# Fitting two helices to an EVE domain

A protein surface that mixes hydrocarbon with charge poses an awkward chemical problem. A binder has to cover the oily parts while leaving charged groups and exposed backbone with either a partner or access to water. The site on this EVE domain-containing protein from Leptospira was such a surface, with isoleucines and valines lying among arginines and glutamates.

The target sequence: MIINLIRYCLIQPQYSRLLFRETEKQGELFPGLLPVENTIRKAYLCHSSAKHLTPGDILLFYRSEDIRAVVAVGVCECTFRSQDPKEIVRKISQRTVYSLSEIENLTEKEVLVVLFRESRILEKQIGFDELSRMGAVKGPIQSIQKVKEDSLLWLKQRIVE

The starting design, a 70-residue minibinder: MSSRLRRFYEELEDILESFARMARIILKRMEKVVEEGESAEKFEDYLFQLFIVVRVYDSRIRELRESFRQ

Co-folded model of the target and the binder:
């Protein structure tokens, strides 16, 4: 049961910087001032075939490529699937870091939209090396991916610390 | 200030309404575990989920307050 309650969500650095306010951003003079960064409901768009993602599910946003770490924790508020870019824009308008052309490109296939709220409860990022050593992952994290059962107790403790 | 205050209130209201919805959903899942005699482990999993929800929404309220005081 808990395995389905916690999911990794793969995010590229470009979108991670926009969705999650990074303390490492140089030149950030007024943190928390941008409406998108201060909005409580955010949107994550992907092509995952994930099923049973339900309200309250815990999302571990894994930033690929540069940091290779879980950088944020979120709570799923709701999801929907759509291939209509106008429907997606209408439903997420103030929460999107995606351009209209990006949404149009994504909707060449069915899109899973995850509306969520994010938190900075994670004091220290959880790097890929740590995840791998503890058996939480075996290889590169893909799209939306289930947490491994063997690492669940450790991961639950690590999220809150 | 009037428009900033209205925006702050609207965001706070949105946070609290969402929290209440999430908490009620999780509580209903926990109630079902009790009613169906499911495992204590499953109950604890939902309790952990609720704990994380509380932590996340508290963090959002704190950040909203900070942005208002800028």

All structures and binding changes here were computed, and none was confirmed by measurement. Each design was made from the best one so far, the incumbent, and compared with it.

## Helix 2 and the binder's tail

The S59P mutation replaced a helix 2 serine that hydrogen-bonded to target Ser119. The modeled complex suggested looser binding than the incumbent's. Proline made no steady contact, and the binder shifted. Since proline lacks the backbone NH a helix relies on, distortion may have added to the cost of the lost bond.

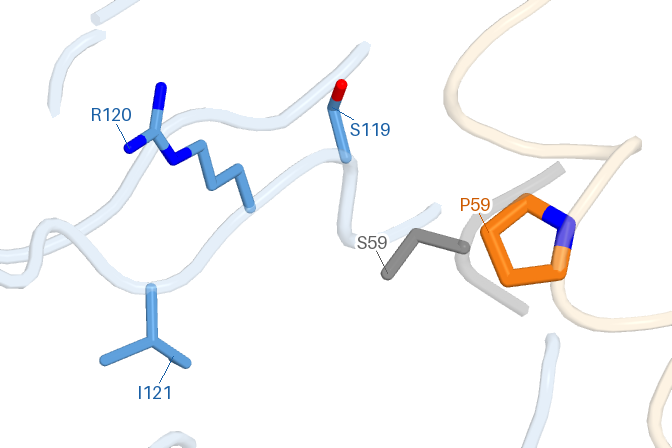
S59P beside target Ser119, Arg120 and Ile121, with the old side chain gray, the new one orange and the target's residues blue. Dashes in these pictures mark polar contacts in a single prediction; only those that persist from model to model count as bonds in the text.

Q70P changed the binder's terminal residue, a loop glutamine with no lasting target contact. Affinity was expected to stay about the same. Proline also stayed clear of the target, and probably had no helix to disturb there.

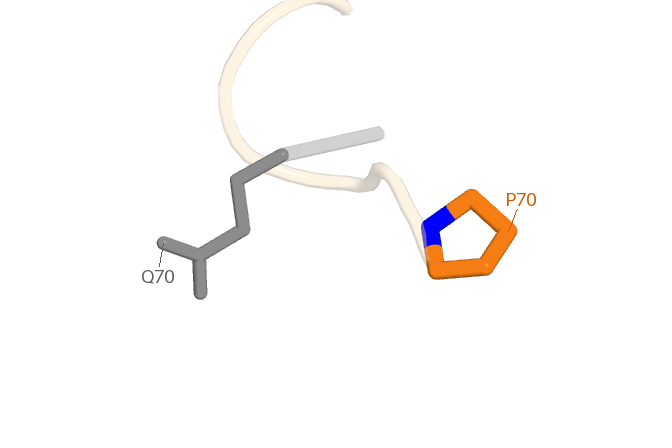
Q70P, with the old binder laid onto the new pose and no target residue close enough to draw.

E44Y+V56Y put two tyrosines into helix 2. Binder Glu44 had only grazed target Lys156, whereas Val56 had nestled against target Val75, Arg117 and Ser119. This design was predicted to fall far short of the incumbent, and it yielded no reliable bound arrangement. Crowding at position 56 was plausible, but the pair could not show which mutation was responsible.

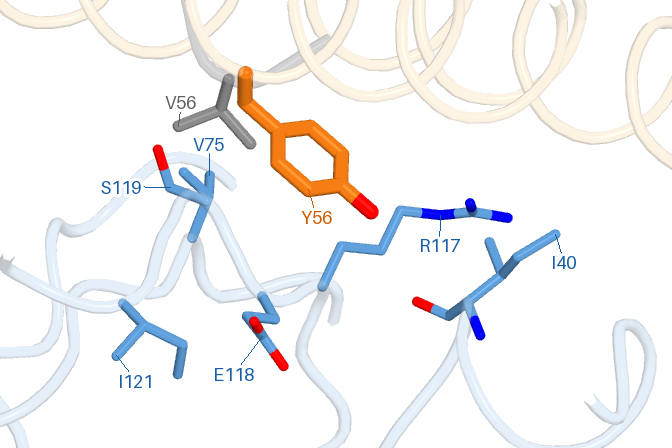
V56Y among target Ile40, Val75, Arg117, Glu118, Ser119 and Ile121.

E63P replaced the binder glutamate that formed a salt bridge with target Arg120. Modeling suggested a weaker grip. Proline found no steady partner, and binder Arg55 moved from target Ile121 to Val160. The missing charge pair, a strained helix, or both could have been the cause.

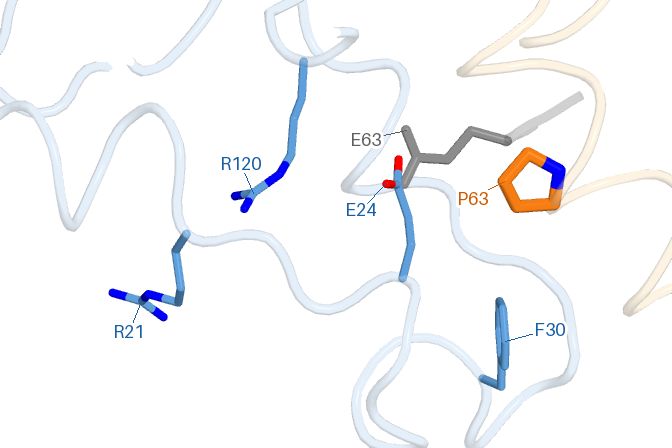
E63P with target Arg21, Glu24, Phe30 and Arg120.

## Around the target's Arg117 and Arg120

S18K changed a helix 1 serine that hydrogen-bonded to target Glu77 and Arg117. It was expected to lower affinity sharply. The lysine lost those bonds and sat near target Arg41 and Arg117, where its positive charge was probably repelled.

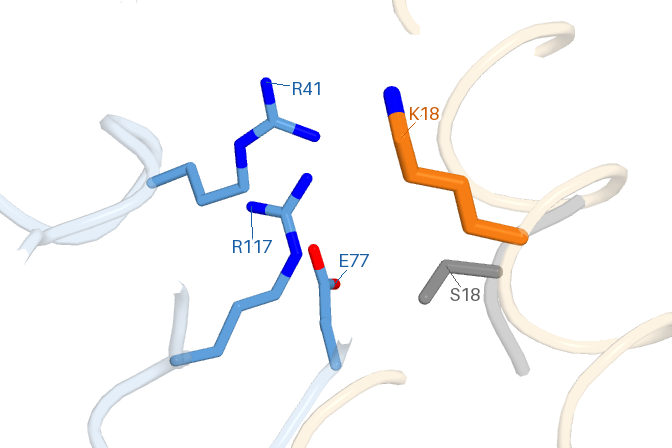
S18K near target Arg41, Glu77 and Arg117.

E63D shortened the binder acid paired with target Arg120 by one carbon. This design matched the incumbent in predicted binding. Aspartate kept the salt bridge, suggesting that either acid had enough reach.

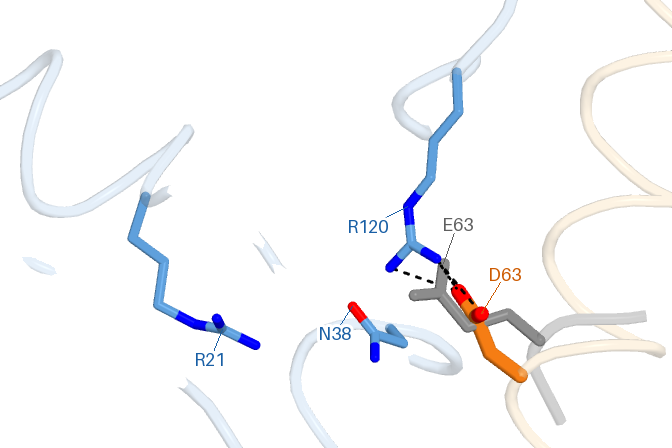
E63D with target Arg21, Asn38 and Arg120.

V56H changed only the binder valine resting against target Val75, Arg117 and Ser119. The computed result was much looser binding, again without a trustworthy pose. Histidine and tyrosine both carry rings larger than valine, so the simplest inference was that this spot had too little room for either.

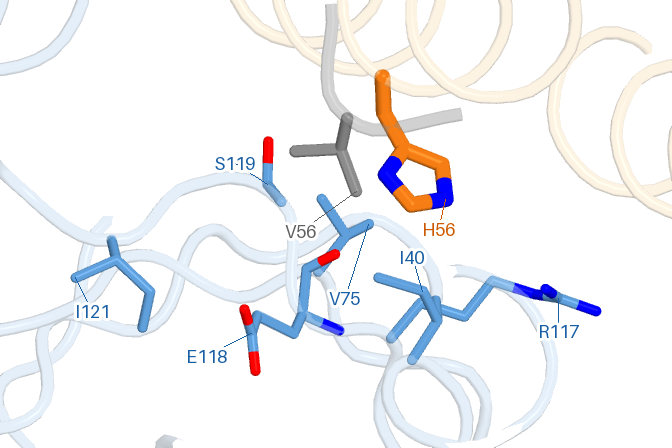
V56H among target Ile40, Val75, Arg117, Glu118, Ser119 and Ile121.

I15V trimmed a helix 1 isoleucine that leaned on target Ile40. Affinity was expected to remain essentially intact. Valine merely brushed target Thr39 and Arg117, so the original contact apparently contributed little. The starting design remained the incumbent.

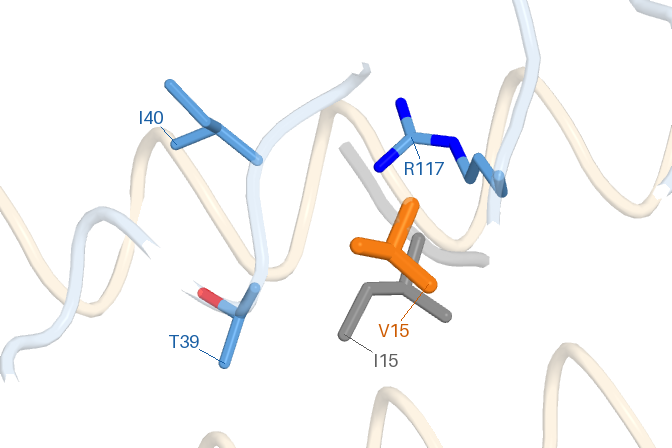
I15V near target Thr39, Ile40 and Arg117.

## The face around the target's Pro55 and Ile58

F48W enlarged a helix 2 ring that lay against target Ile58, Lys156 and Val160. This design was predicted to outperform the incumbent, and took its place. Tryptophan touched target Ile6, Ile58, Lys156 and Ile159, and hydrogen-bonded to the backbone of Lys156. Its indole probably suited the site by combining a broad nonpolar face with an NH donor, which phenylalanine's ring lacks.

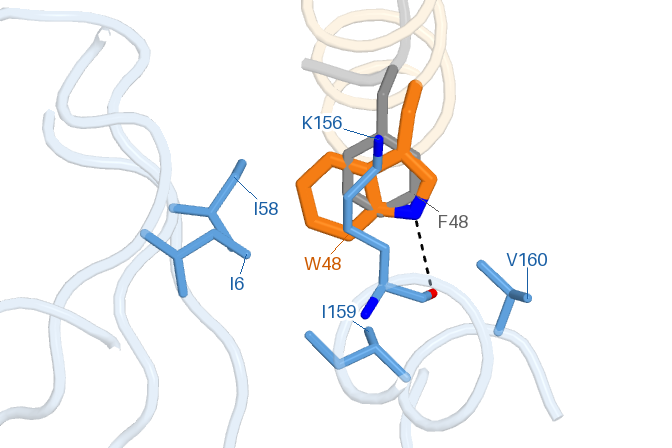
F48W with target Ile6, Ile58, Lys156, Ile159 and Val160.

I25A, made with Trp48 in place, cut back the helix 1 isoleucine resting on target Pro55. The model suggested that binding loosened. Alanine still reached Pro55, but the binder shifted, losing Trp48's hydrogen bond and the contact between its Phe51 and target Val160. Isoleucine's bulk may have propped the binder in a position that served helix 2.

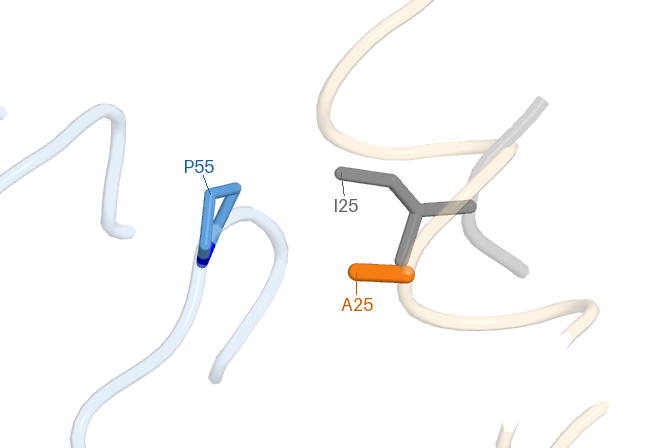
I25A against target Pro55.

R21S replaced a helix 1 arginine that had paired with target Glu77 in the starting design, but in the incumbent lay near the like charge of target Arg41. Affinity was expected to drop. Serine made no steady contact, and hydrogen bonds from binder Arg29 to target Thr54 and binder Arg55 to target Ile121 disappeared. Those losses may have outweighed any relief from repulsion, though the local contacts did not explain the result.

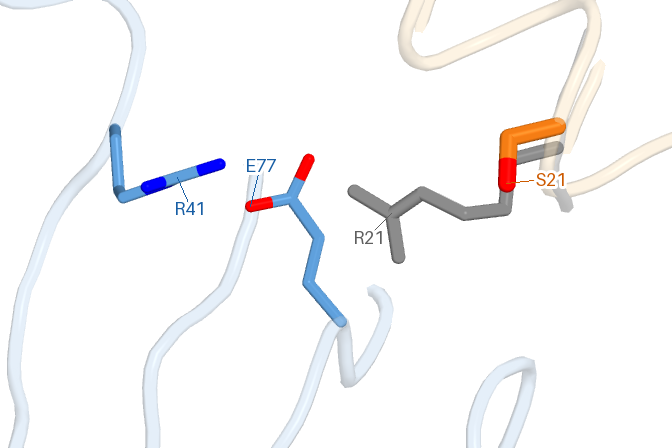
R21S near target Arg41 and Glu77.

Q49R changed a helix 2 glutamine that fitted against target Leu5 and Ile58 while hydrogen-bonding to the backbone of Gly56. In prediction, this design trailed the incumbent badly. No dependable pose emerged, but a longer, charged side chain was plausibly a poor fit for a neutral amide's place between nonpolar residues.

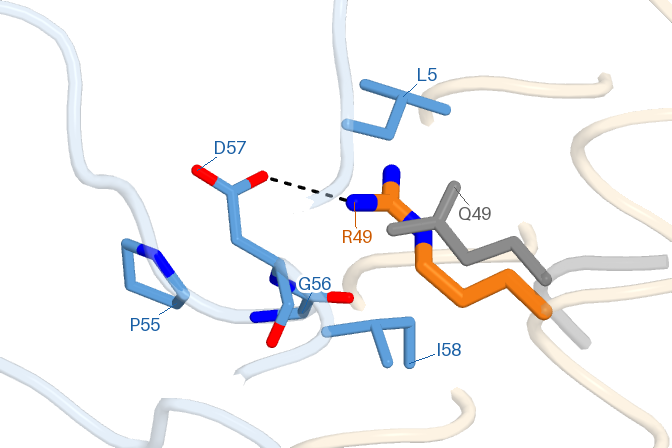
Q49R with target Leu5, Pro55, Gly56, Asp57 and Ile58.

M22I swapped a helix 1 methionine that touched target Pro55, Val75 and Glu77. The modeled complex suggested tighter binding, making this the new incumbent. Of those partners, isoleucine kept only Glu77, so added contact did not account for the gain. A stiffer side chain may have cost less to hold in place.

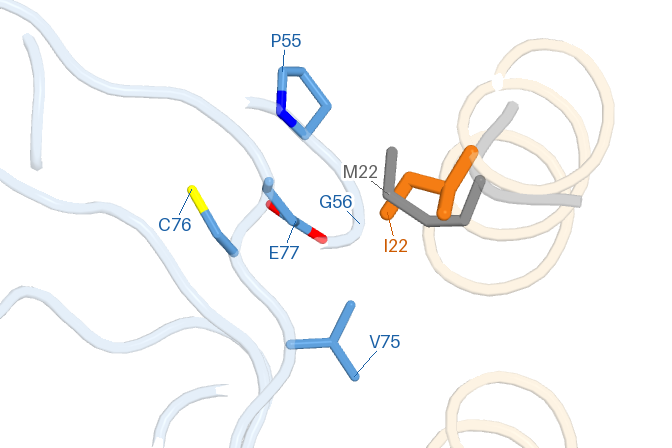
M22I with target Pro55, Gly56, Val75, Cys76 and Glu77.

## The target's loops near Ile40, Gly56 and Ser119

E11Q+R60L altered both binder helices. Glu11 had lain against target Val36, while Arg60, salt-bridged to target Glu118 at the start, now only skimmed Thr39, Ile40 and Glu118. The pair was expected to raise affinity, and both mutations were carried forward. Gln11 had no steady contact, whereas Leu60 settled against target Ile40, Arg117 and Ser119. Trading a loosely engaged charge for nonpolar packing was an appealing explanation, but neither mutation was tested alone.

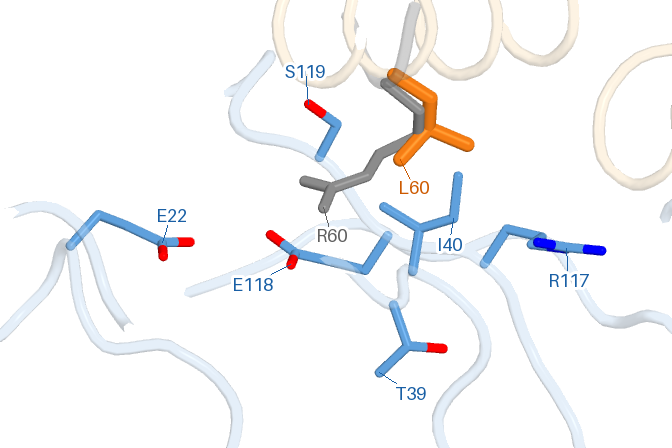
R60L with target Glu22, Thr39, Ile40, Arg117, Glu118 and Ser119.

Q49D replaced the binder glutamine that still touched target Leu5 and Ile58 and bonded to the Gly56 backbone. This design was predicted to bind far less well than the incumbent. Aspartate gave up those contacts for a salt bridge with target Lys156, and binder Trp48 lost touch with target Ile6. With both charges faring poorly here, glutamine's neutrality, reach and hydrogen bonding seemed to matter together.

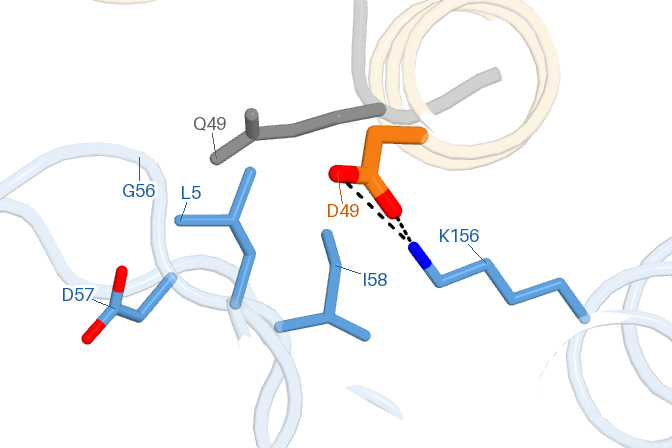
Q49D with target Leu5, Gly56, Asp57, Ile58 and Lys156.

S59N changed the binder serine hydrogen-bonded to target Ser119. Modeling suggested little change in binding, and the incumbent stayed. Asparagine bonded to the backbone of target Arg120, while Ser119 lost its bond to binder Glu63 and gained one to the backbone of binder Val56. Unlike proline, asparagine apparently allowed an equivalent polar network.

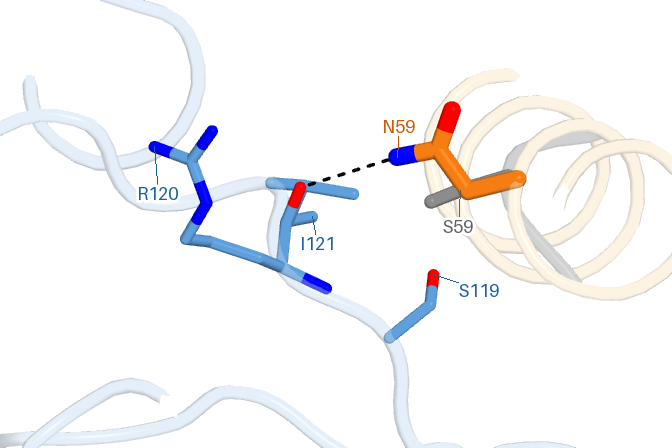
S59N beside target Ser119, Arg120 and Ile121.

## The whole interface

The best design carried E11Q+M22I+F48W+R60L. It had a confidently modeled interface and was predicted to bind far better than the starting design.

Its sequence: MSSRLRRFYEQLEDILESFARIARIILKRMEKVVEEGESAEKFEDYLWQLFIVVRVYDSLIRELRESFRQ

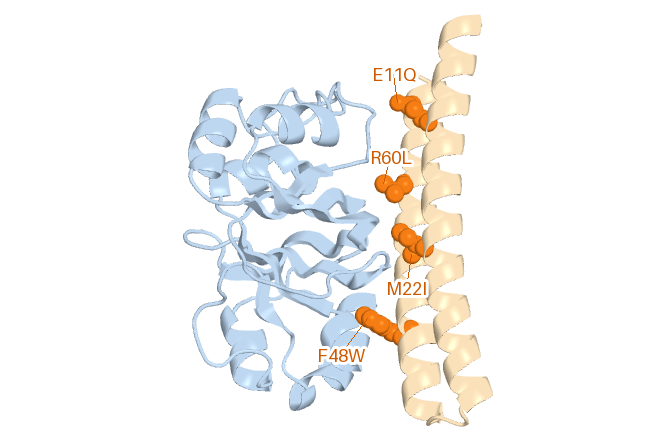
The final complex, with the target pale blue, the binder pale orange and side chains that differ from the start as orange spheres.

The predictions favored a helix 2 with closely fitted side chains: tryptophan at 48 to cover the target's Ile6, Ile58 and Ile159 and bond to the Lys156 backbone, neutral glutamine at 49 to meet the target's Gly56 backbone, and compact valine at 56 against target Val75. Leucine at 60, beside target Ile40, was favored in combination with glutamine at 11.

On helix 1, they favored serine at 18 near target Glu77, arginine over serine at 21, isoleucine over methionine at 22, and isoleucine's bulk at 25 against target Pro55. There was more freedom elsewhere in the binder: isoleucine or valine at 15, serine or asparagine at 59, either acid at 63, and even proline at the terminus.

The changes to avoid, by these predictions, were a ring at binder position 56, a charge of either sign at 49, proline within helix 2, and a lysine at 18 facing the target's arginines.